Target, an SMI1/KNR4 family protein from Enterococcus (possibly one domain of it): MRNGMLELTDRVGLDYYFVSLSTEKDSLVIRSLNNYCKPIDKAVKLAEIEELTFGAEGELDFICFDYEEEHYHFIDYGNHLMPFLSDILRPLSVSY

Starting antibody Fv: VH: EVKLQESGPSLVKPSQTLSLTCSVTGDSVTSGLRSWIRQFPGNRLEYMGFVFRKDLTLYNPSLKSRISITRDTSKNQYYLDLNSVTTEDTAVYYCANHGYPYWGQGTTVTVSS VL: DIELTQSPATLSVTPGNSVSISCRASQSLTDDDDDLIIFWYQQKSHESPRLLIKYNNELESGIPSRFSGSGSGTDFTLSINSVETEDLAVYFCQQTQDLILTFGGGTKLEIK

This is the structural model for those sequences.
Amino acid sequence: MRNGMLELTDRVGLDYYFVSLSTEKDSLVIRSLNNYCKPIDKAVKLAEIEELTFGAEGELDFICFDYEEEHYHFIDYGNHLMPFLSDILRPLSVSY
Amino acid sequence: EVKLQESGPSLVKPSQTLSLTCSVTGDSVTSGLRSWIRQFPGNRLEYMGFVFRKDLTLYNPSLKSRISITRDTSKNQYYLDLNSVTTEDTAVYYCANHGYPYWGQGTTVTVSS
Amino acid sequence: DIELTQSPATLSVTPGNSVSISCRASQSLTDDDDDLIIFWYQQKSHESPRLLIKYNNELESGIPSRFSGSGSGTDFTLSINSVETEDLAVYFCQQTQDLILTFGGGTKLEIK
């Protein structure tokens, strides 16, 4: 389980969430960090992730992907979110 | 090379608002979690909070009713406002990056009559 | 909040000897034993903190190899082998797993 910051873009717009990330079988589970944070509860099936990208923007490392018409943009704020997500998502990013 | 530089008054009277500026060079103010940290007499460090894109903020709950952290992207600066100060707010105030090891030089603020 | 307790508060050492500084977390900073997320800082008089060790055991670029970090679970240690007079400072641990960062109370290293 790993804490993170999620920039989520949907049909309505873009917003930020403070999240706790974990894995459950074949899914990435995304929940609010605590009861005082903006609520979010998502289960992202790993096999259905599209457009997976790893990168950096300024001094912030990020991982982003598309899932069910939403754009997920995770930000590593210095807590090793990148190694955590890389271990989960690396099989999906393998290219020829 | 990111550089963070604090500026503002060194003396503030009790009940007033402490207002500080952090000037960011070498990076955009929006490209990091722009934070404030203070150090009390006796060395104790306290994380105060950050500001990010779309003015997303996080504040230490101990300060939530008194603290405001804002930014101005056109000046590449971010700011601390701490309301209703007391002598217990006397500290060295640092601007810093959350998760990166860049700290400003710090600015000493004394709250005294 | 994750509370960090440092010990000792003050440490006196003769140059050339080795010392260890303890940092105890109120809850585990490791998840599945793979995630060490404690940072160590050195602060000399009238200076801002300087990063020594990141991610518990990674030496920051430019920091002498006599500094090292170790630990797991709730207990973490900063070690200084063969202390030099320039190591006179206060040392802090910091957790970065939570968004609200917390710091240890500091350990003042004095040179005899």

Antibody residues carry the prefix H: (heavy) or L: (light) and are numbered sequentially along each chain; target residues have no prefix. All structures and outcomes here were computed, and no affinity was measured.

The site combined strands and loops. In the starting model, CDR-H2 covered a largely hydrophobic strand surface of M5, Y16, F18, L60 and I75, with H:R53 forming a salt bridge to E57. CDR-H3 met the loop residues E59 and Y77, and the light chain lay along Y77 to H80. This design was the first baseline, the best so far, on which each variant was built and against which it was judged.

Variant 1 changed Y to F at position L:55, and the prediction was essentially unchanged. Without its hydroxyl, this CDR-L2 ring lost contact with G78 but still rested against H80, suggesting that the hydroxyl added little here. The edit was not kept.

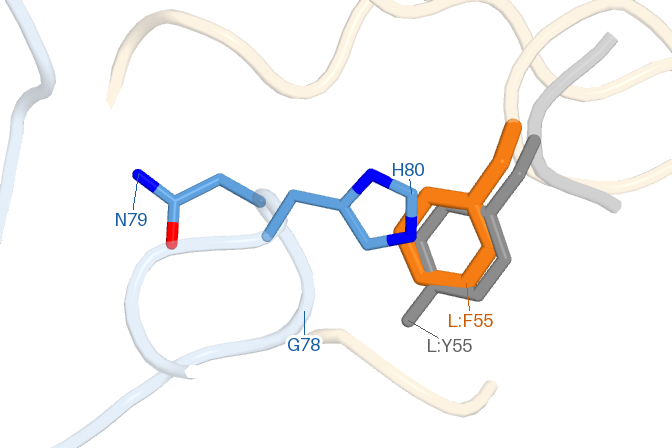
Y to F at L:55 near G78, N79 and H80, with the old side chain gray, the new one orange and target residues blue. Throughout, dashed lines are the polar contacts of just the one model drawn; a bond that most other predictions lack is treated as absent in the text.

With D to Y at position L:31, variant 2 came out far ahead in the prediction and became the baseline. The CDR-L1 aspartate had only grazed M1, whereas tyrosine lay against R2 and hydrogen-bonded to N79. Nearby, L:D32 gained a hydrogen bond to the M1 backbone and L:D33 a salt bridge to R2. The longer, aromatic side chain probably helped this acidic loop settle against the target's N-terminus.

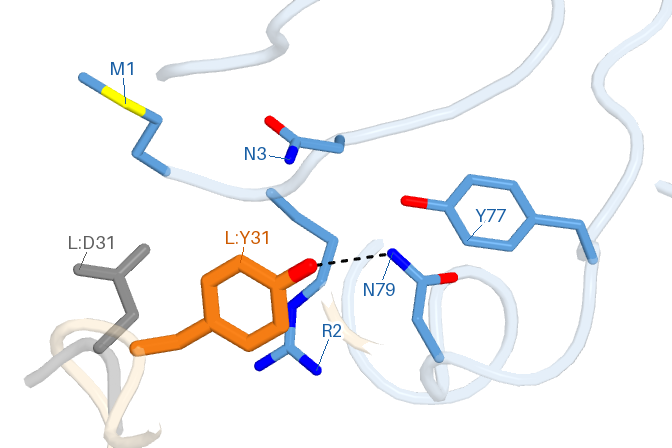
D to Y at L:31, with M1, R2, N3, Y77 and N79.

Variant 3 combined D to I at position H:27, G to Q at H:32, H to F at H:98 and Y to F at H:102, and the modelled interface deteriorated. Isoleucine removed a like charge beside E59, and glutamine reached E59 and L60. However, H:F98 lost the histidine's hydrogen bond to the Y77 backbone, and H:F102 lost steady contact with the target. These losses may have outweighed the new packing, though no edit was tested alone.

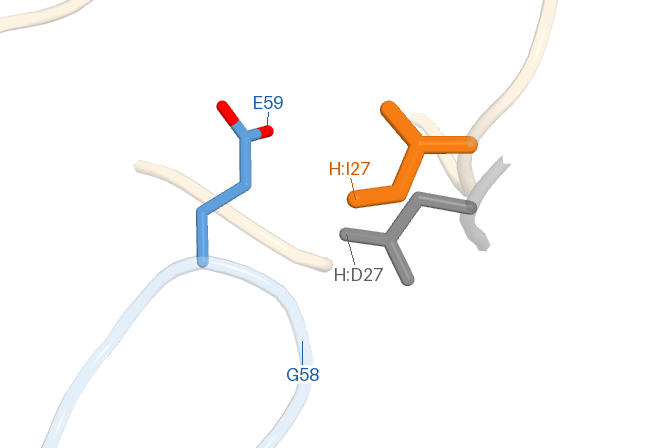
D to I at H:27, with G58 and E59.

Q to Y at position L:97, in variant 4, left the prediction level, and the baseline stayed. This CDR-L3 residue hydrogen-bonded to Y77 through its own backbone, which either side chain allowed. L:Y31 picked up M1 and N3, while L:I37 lost H80.

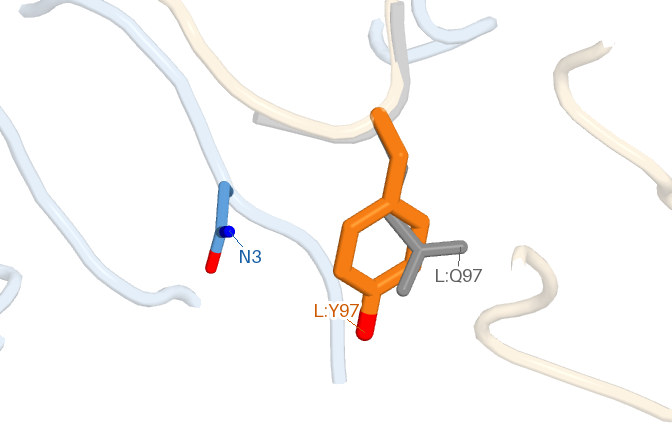
Q to Y at L:97, with N3.

Variant 5, G to N at position H:99, came out behind in the prediction. Glycine had hardly reached Y77; asparagine contacted L60 and Y77 and hydrogen-bonded to the E59 backbone. Yet CDR-L1 lost its hydrogen bond to M1 and its salt bridges to R2. Making room for a side chain in CDR-H3 may have shifted the antibody at the light chain's expense.

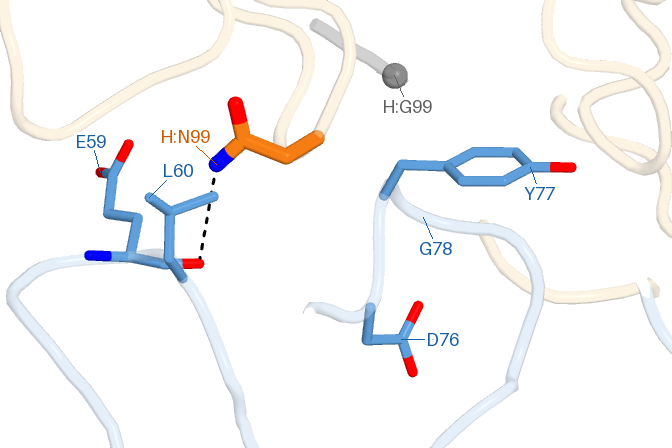
G to N at H:99, with E59, L60, D76, Y77 and G78.

In variant 6, R to K at position H:34, the modelled interface deteriorated sharply. Arginine had only brushed E59 and lysine made no steady contact, so direct contacts explain little. Elsewhere, H:V2 and H:S31 lost E59 and H:K54 lost L14, despite some light-chain gains. Arginine may have supported the heavy-chain loops in a way that charge alone could not.

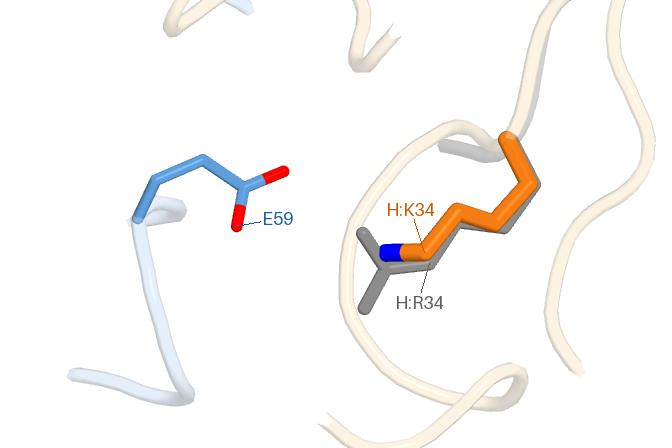
R to K at H:34, with E59.

Variant 7 paired K to H at position H:54 with Q to Y at L:97, and the modelled interface improved. Histidine retained the lysine's contacts with L14 and Y16 and added a hydrogen bond to Y16, while neighboring H:R53 gained a salt bridge to E7. L:Y97 kept the backbone bond to Y77. Because that edit alone had been neutral, the histidine, a ring able to both pack and hydrogen-bond, was the likelier cause. Both edits entered the baseline.

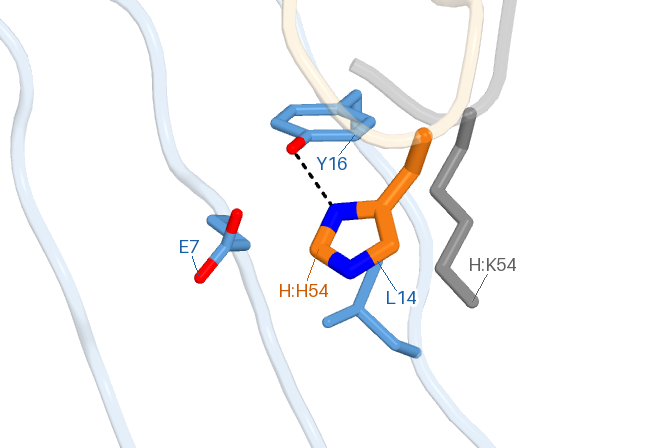
K to H at H:54, with E7, L14 and Y16.

I to P at position L:37 and T to S at L:96 put variant 8 behind in the prediction. Proline still touched N79, and serine preserved the hydrogen bond to the G78 backbone, so the contacts offer no clear reason. Both edits removed a branched side chain, which might have loosened the loops.

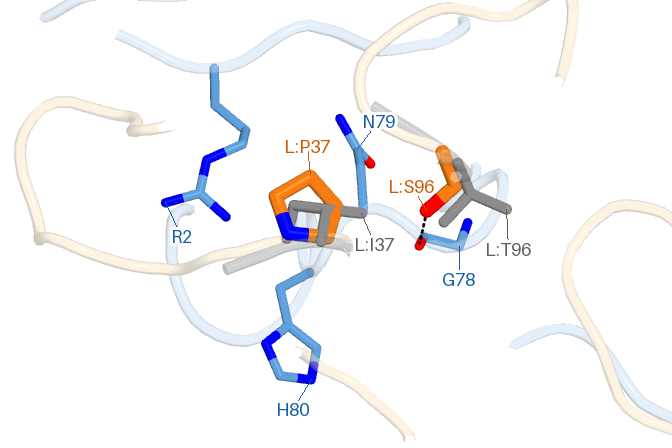
I to P at L:37 and T to S at L:96, with R2, G78, N79 and H80.

Variant 9 carried L to D at position H:58 and I to T at L:37, and the modelled interface deteriorated. Leucine had lain against F18, but aspartate, a poor partner for an aromatic face, held no steady contact. Threonine still met N79. The lost hydrophobic contact is a plausible cause, although the edits were not separated.

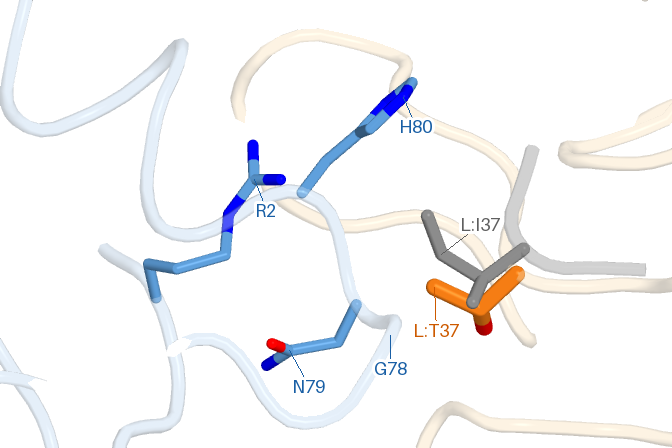
I to T at L:37, with R2, G78, N79 and H80.

Variant 10 made the edits N to H at position H:97, Y to Q at L:31, Y to Q at L:55 and Y to L at L:97, and came out far behind in the prediction. H:H97 lost the asparagine's hydrogen bond to E59. L:Q31 kept R2 and bonded to the N79 backbone but gave up M1 and N3. L:Q55 traded packing against G78 for a hydrogen bond to H80, and L:L97 retained the backbone bond to Y77. The polar contacts apparently did not compensate for the combined losses, which included the salt bridge from L:D33 to R2.

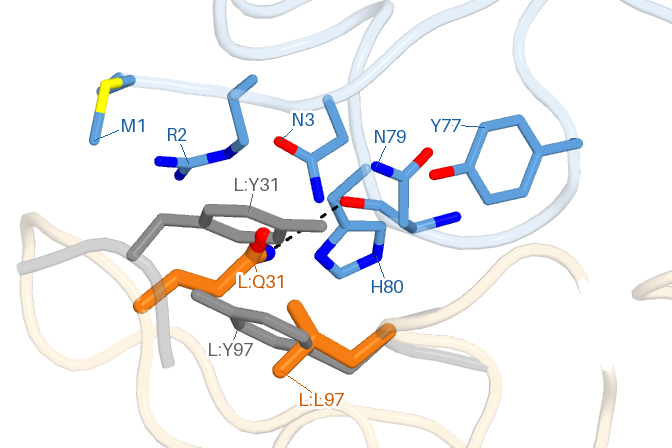
Y to Q at L:31 and Y to L at L:97, with M1, R2, N3, Y77, N79 and H80.

The modelled interface deteriorated in variant 11, which joined Y to Q at position L:31 with D to Y at L:33. Glutamine held none of the tyrosine's contacts, and L:Y33 merely skimmed M1 where aspartate had paired with R2. L:D34 took up R2, but L:D35 lost both R2 and H80. A ring elsewhere in the loop seemed no substitute for the earlier arrangement.

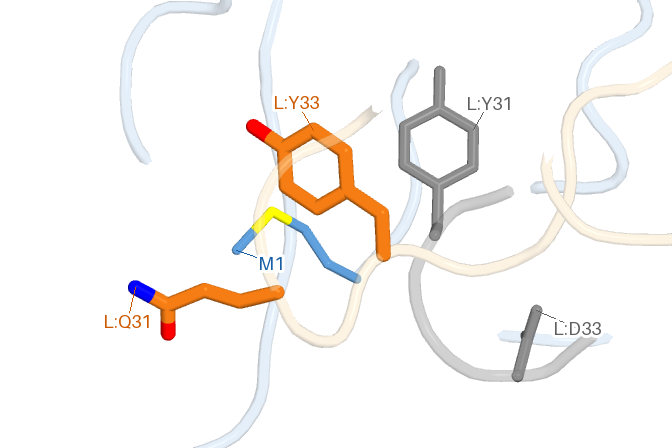
Y to Q at L:31 and D to Y at L:33, with M1, the old binder laid onto the new pose.

Variant 12, L to F at position H:56, tied with the baseline in the prediction and was set aside. The larger CDR-H2 side chain kept Y16 and reached M5 and C37, but it lost F18, as did H:L58. Packing appeared to be redistributed with no net gain.

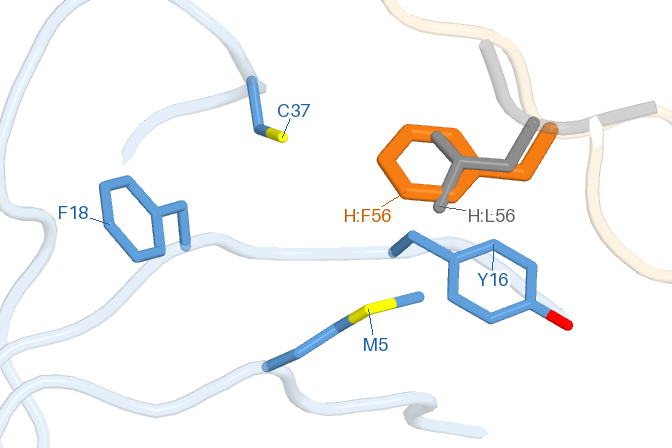
L to F at H:56, with M5, Y16, F18 and C37.

R to W at position H:53, L to A at H:56, H to M at H:98 and D to Q at L:35 left variant 13 far behind in the prediction. Tryptophan lay against E7, H73 and I75 but could not replace arginine's salt bridges to E7 and E57. Alanine no longer reached F18, methionine lost the hydrogen bond to the Y77 backbone, and glutamine touched R2 without pairing charges. Each edit removed an interaction, so none can take the blame alone.

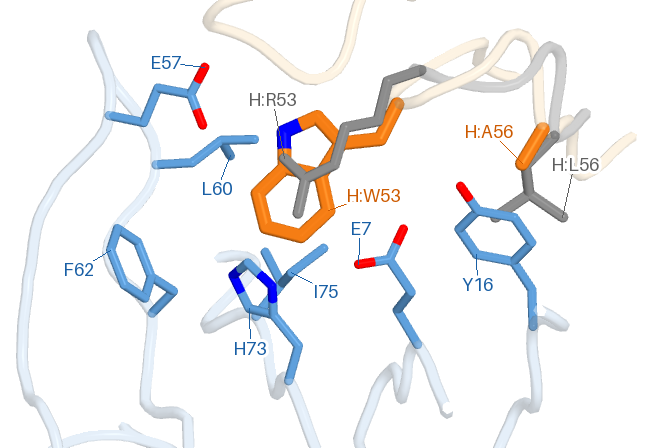
R to W at H:53 and L to A at H:56, with E7, Y16, E57, L60, F62, H73 and I75.

Variant 14 brought together S to N at position H:31, L to F at H:56, Y to K at H:100 and L to P at L:99, and the modelled interface improved. Asparagine hydrogen-bonded to the E57 backbone, which serine had scarcely approached. Where tyrosine had no steady contact in the baseline, lysine bonded to the E59 backbone and formed a salt bridge with D61, suiting this acidic stretch. H:F56 added M5 while retaining Y16 and F18, and L:P99 exchanged M5 for L33 while keeping F18 and Y77. H:R53 lost E7 and L:Y31 lost R2. The gain could not be assigned to one edit, and all four were carried forward.

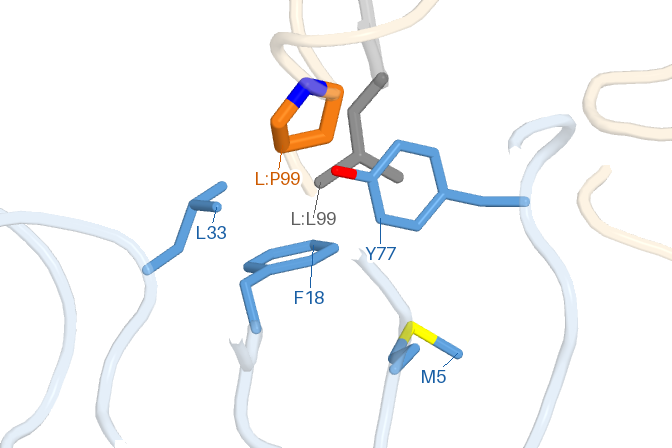
L to P at L:99, with M5, F18, L33 and Y77.

N to L at position H:97, in variant 15, made no real difference to the prediction and was not adopted. Asparagine had no steady contact in this baseline, whereas leucine touched E59. H:K100 also gained a salt bridge to E59, but H:L33 lost Y77, perhaps offsetting these additions.

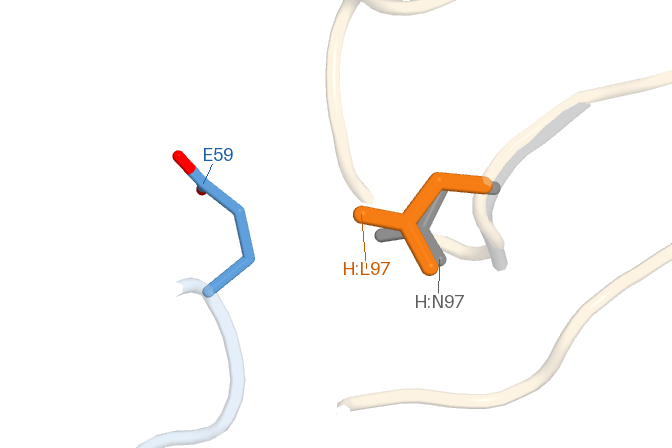
N to L at H:97, with E59.

Variant 16 changed T to V at position L:96, and the modelled interface held steady, so the baseline remained. The similarly shaped valine kept the G78 contact and the backbone hydrogen bond to N79, and also touched Y77. The threonine hydroxyl seemed dispensable.

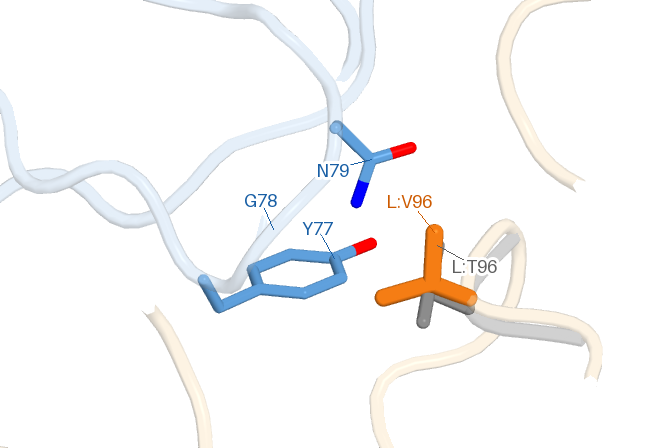
T to V at L:96, with Y77, G78 and N79.

The best design was variant 14, which came out far ahead of the start in the prediction, with a confidently modelled interface. It carried H:N31, H:H54, H:F56, H:K100, L:Y31, L:Y97 and L:P99.

Its sequence: VH: EVKLQESGPSLVKPSQTLSLTCSVTGDSVTNGLRSWIRQFPGNRLEYMGFVFRHDFTLYNPSLKSRISITRDTSKNQYYLDLNSVTTEDTAVYYCANHGKPYWGQGTTVTVSS VL: DIELTQSPATLSVTPGNSVSISCRASQSLTYDDDDLIIFWYQQKSHESPRLLIKYNNELESGIPSRFSGSGSGTDFTLSINSVETEDLAVYFCQQTYDPILTFGGGTKLEIK

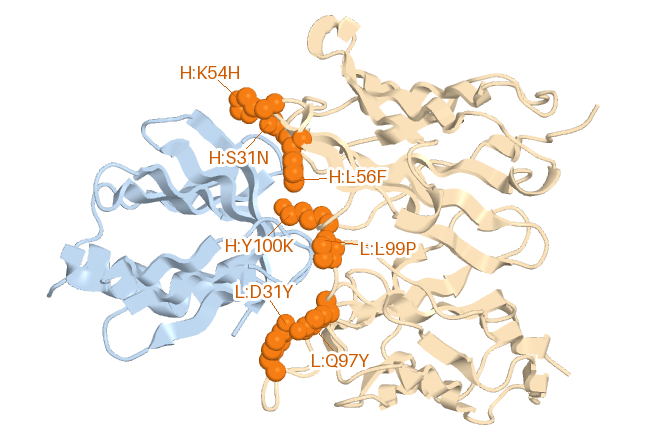
The final complex, target pale blue and binder pale orange, with side chains that differ from the start as orange spheres.

Against this target, the predictions favor hydrophobic cover for the strand surface around M5, Y16 and F18, supplied by H:F50, H:F52, H:F56, H:L58 and L:P99, with histidine at H:54 bonding to Y16. Along the acidic E57 to D61 stretch, they favor positive charges and hydrogen-bond donors, as in H:R53, H:K100 and H:N31, though these were never tested singly. The Y77 to H80 loop was held by H:H98 and by backbone bonds from L:96 and L:97, where some side-chain changes were tolerated. The clearest single gain came from tyrosine at L:31, beside the target's N-terminus.

The predictions argue against lysine at H:34 and asparagine at H:99. Less certainly, since the edits came in groups, they disfavor a charge beside F18, replacing H:R53, H:H98 or L:I37, and removing the CDR-L1 aspartates that reached R2. New contacts at an edited position were often not enough when others were lost elsewhere.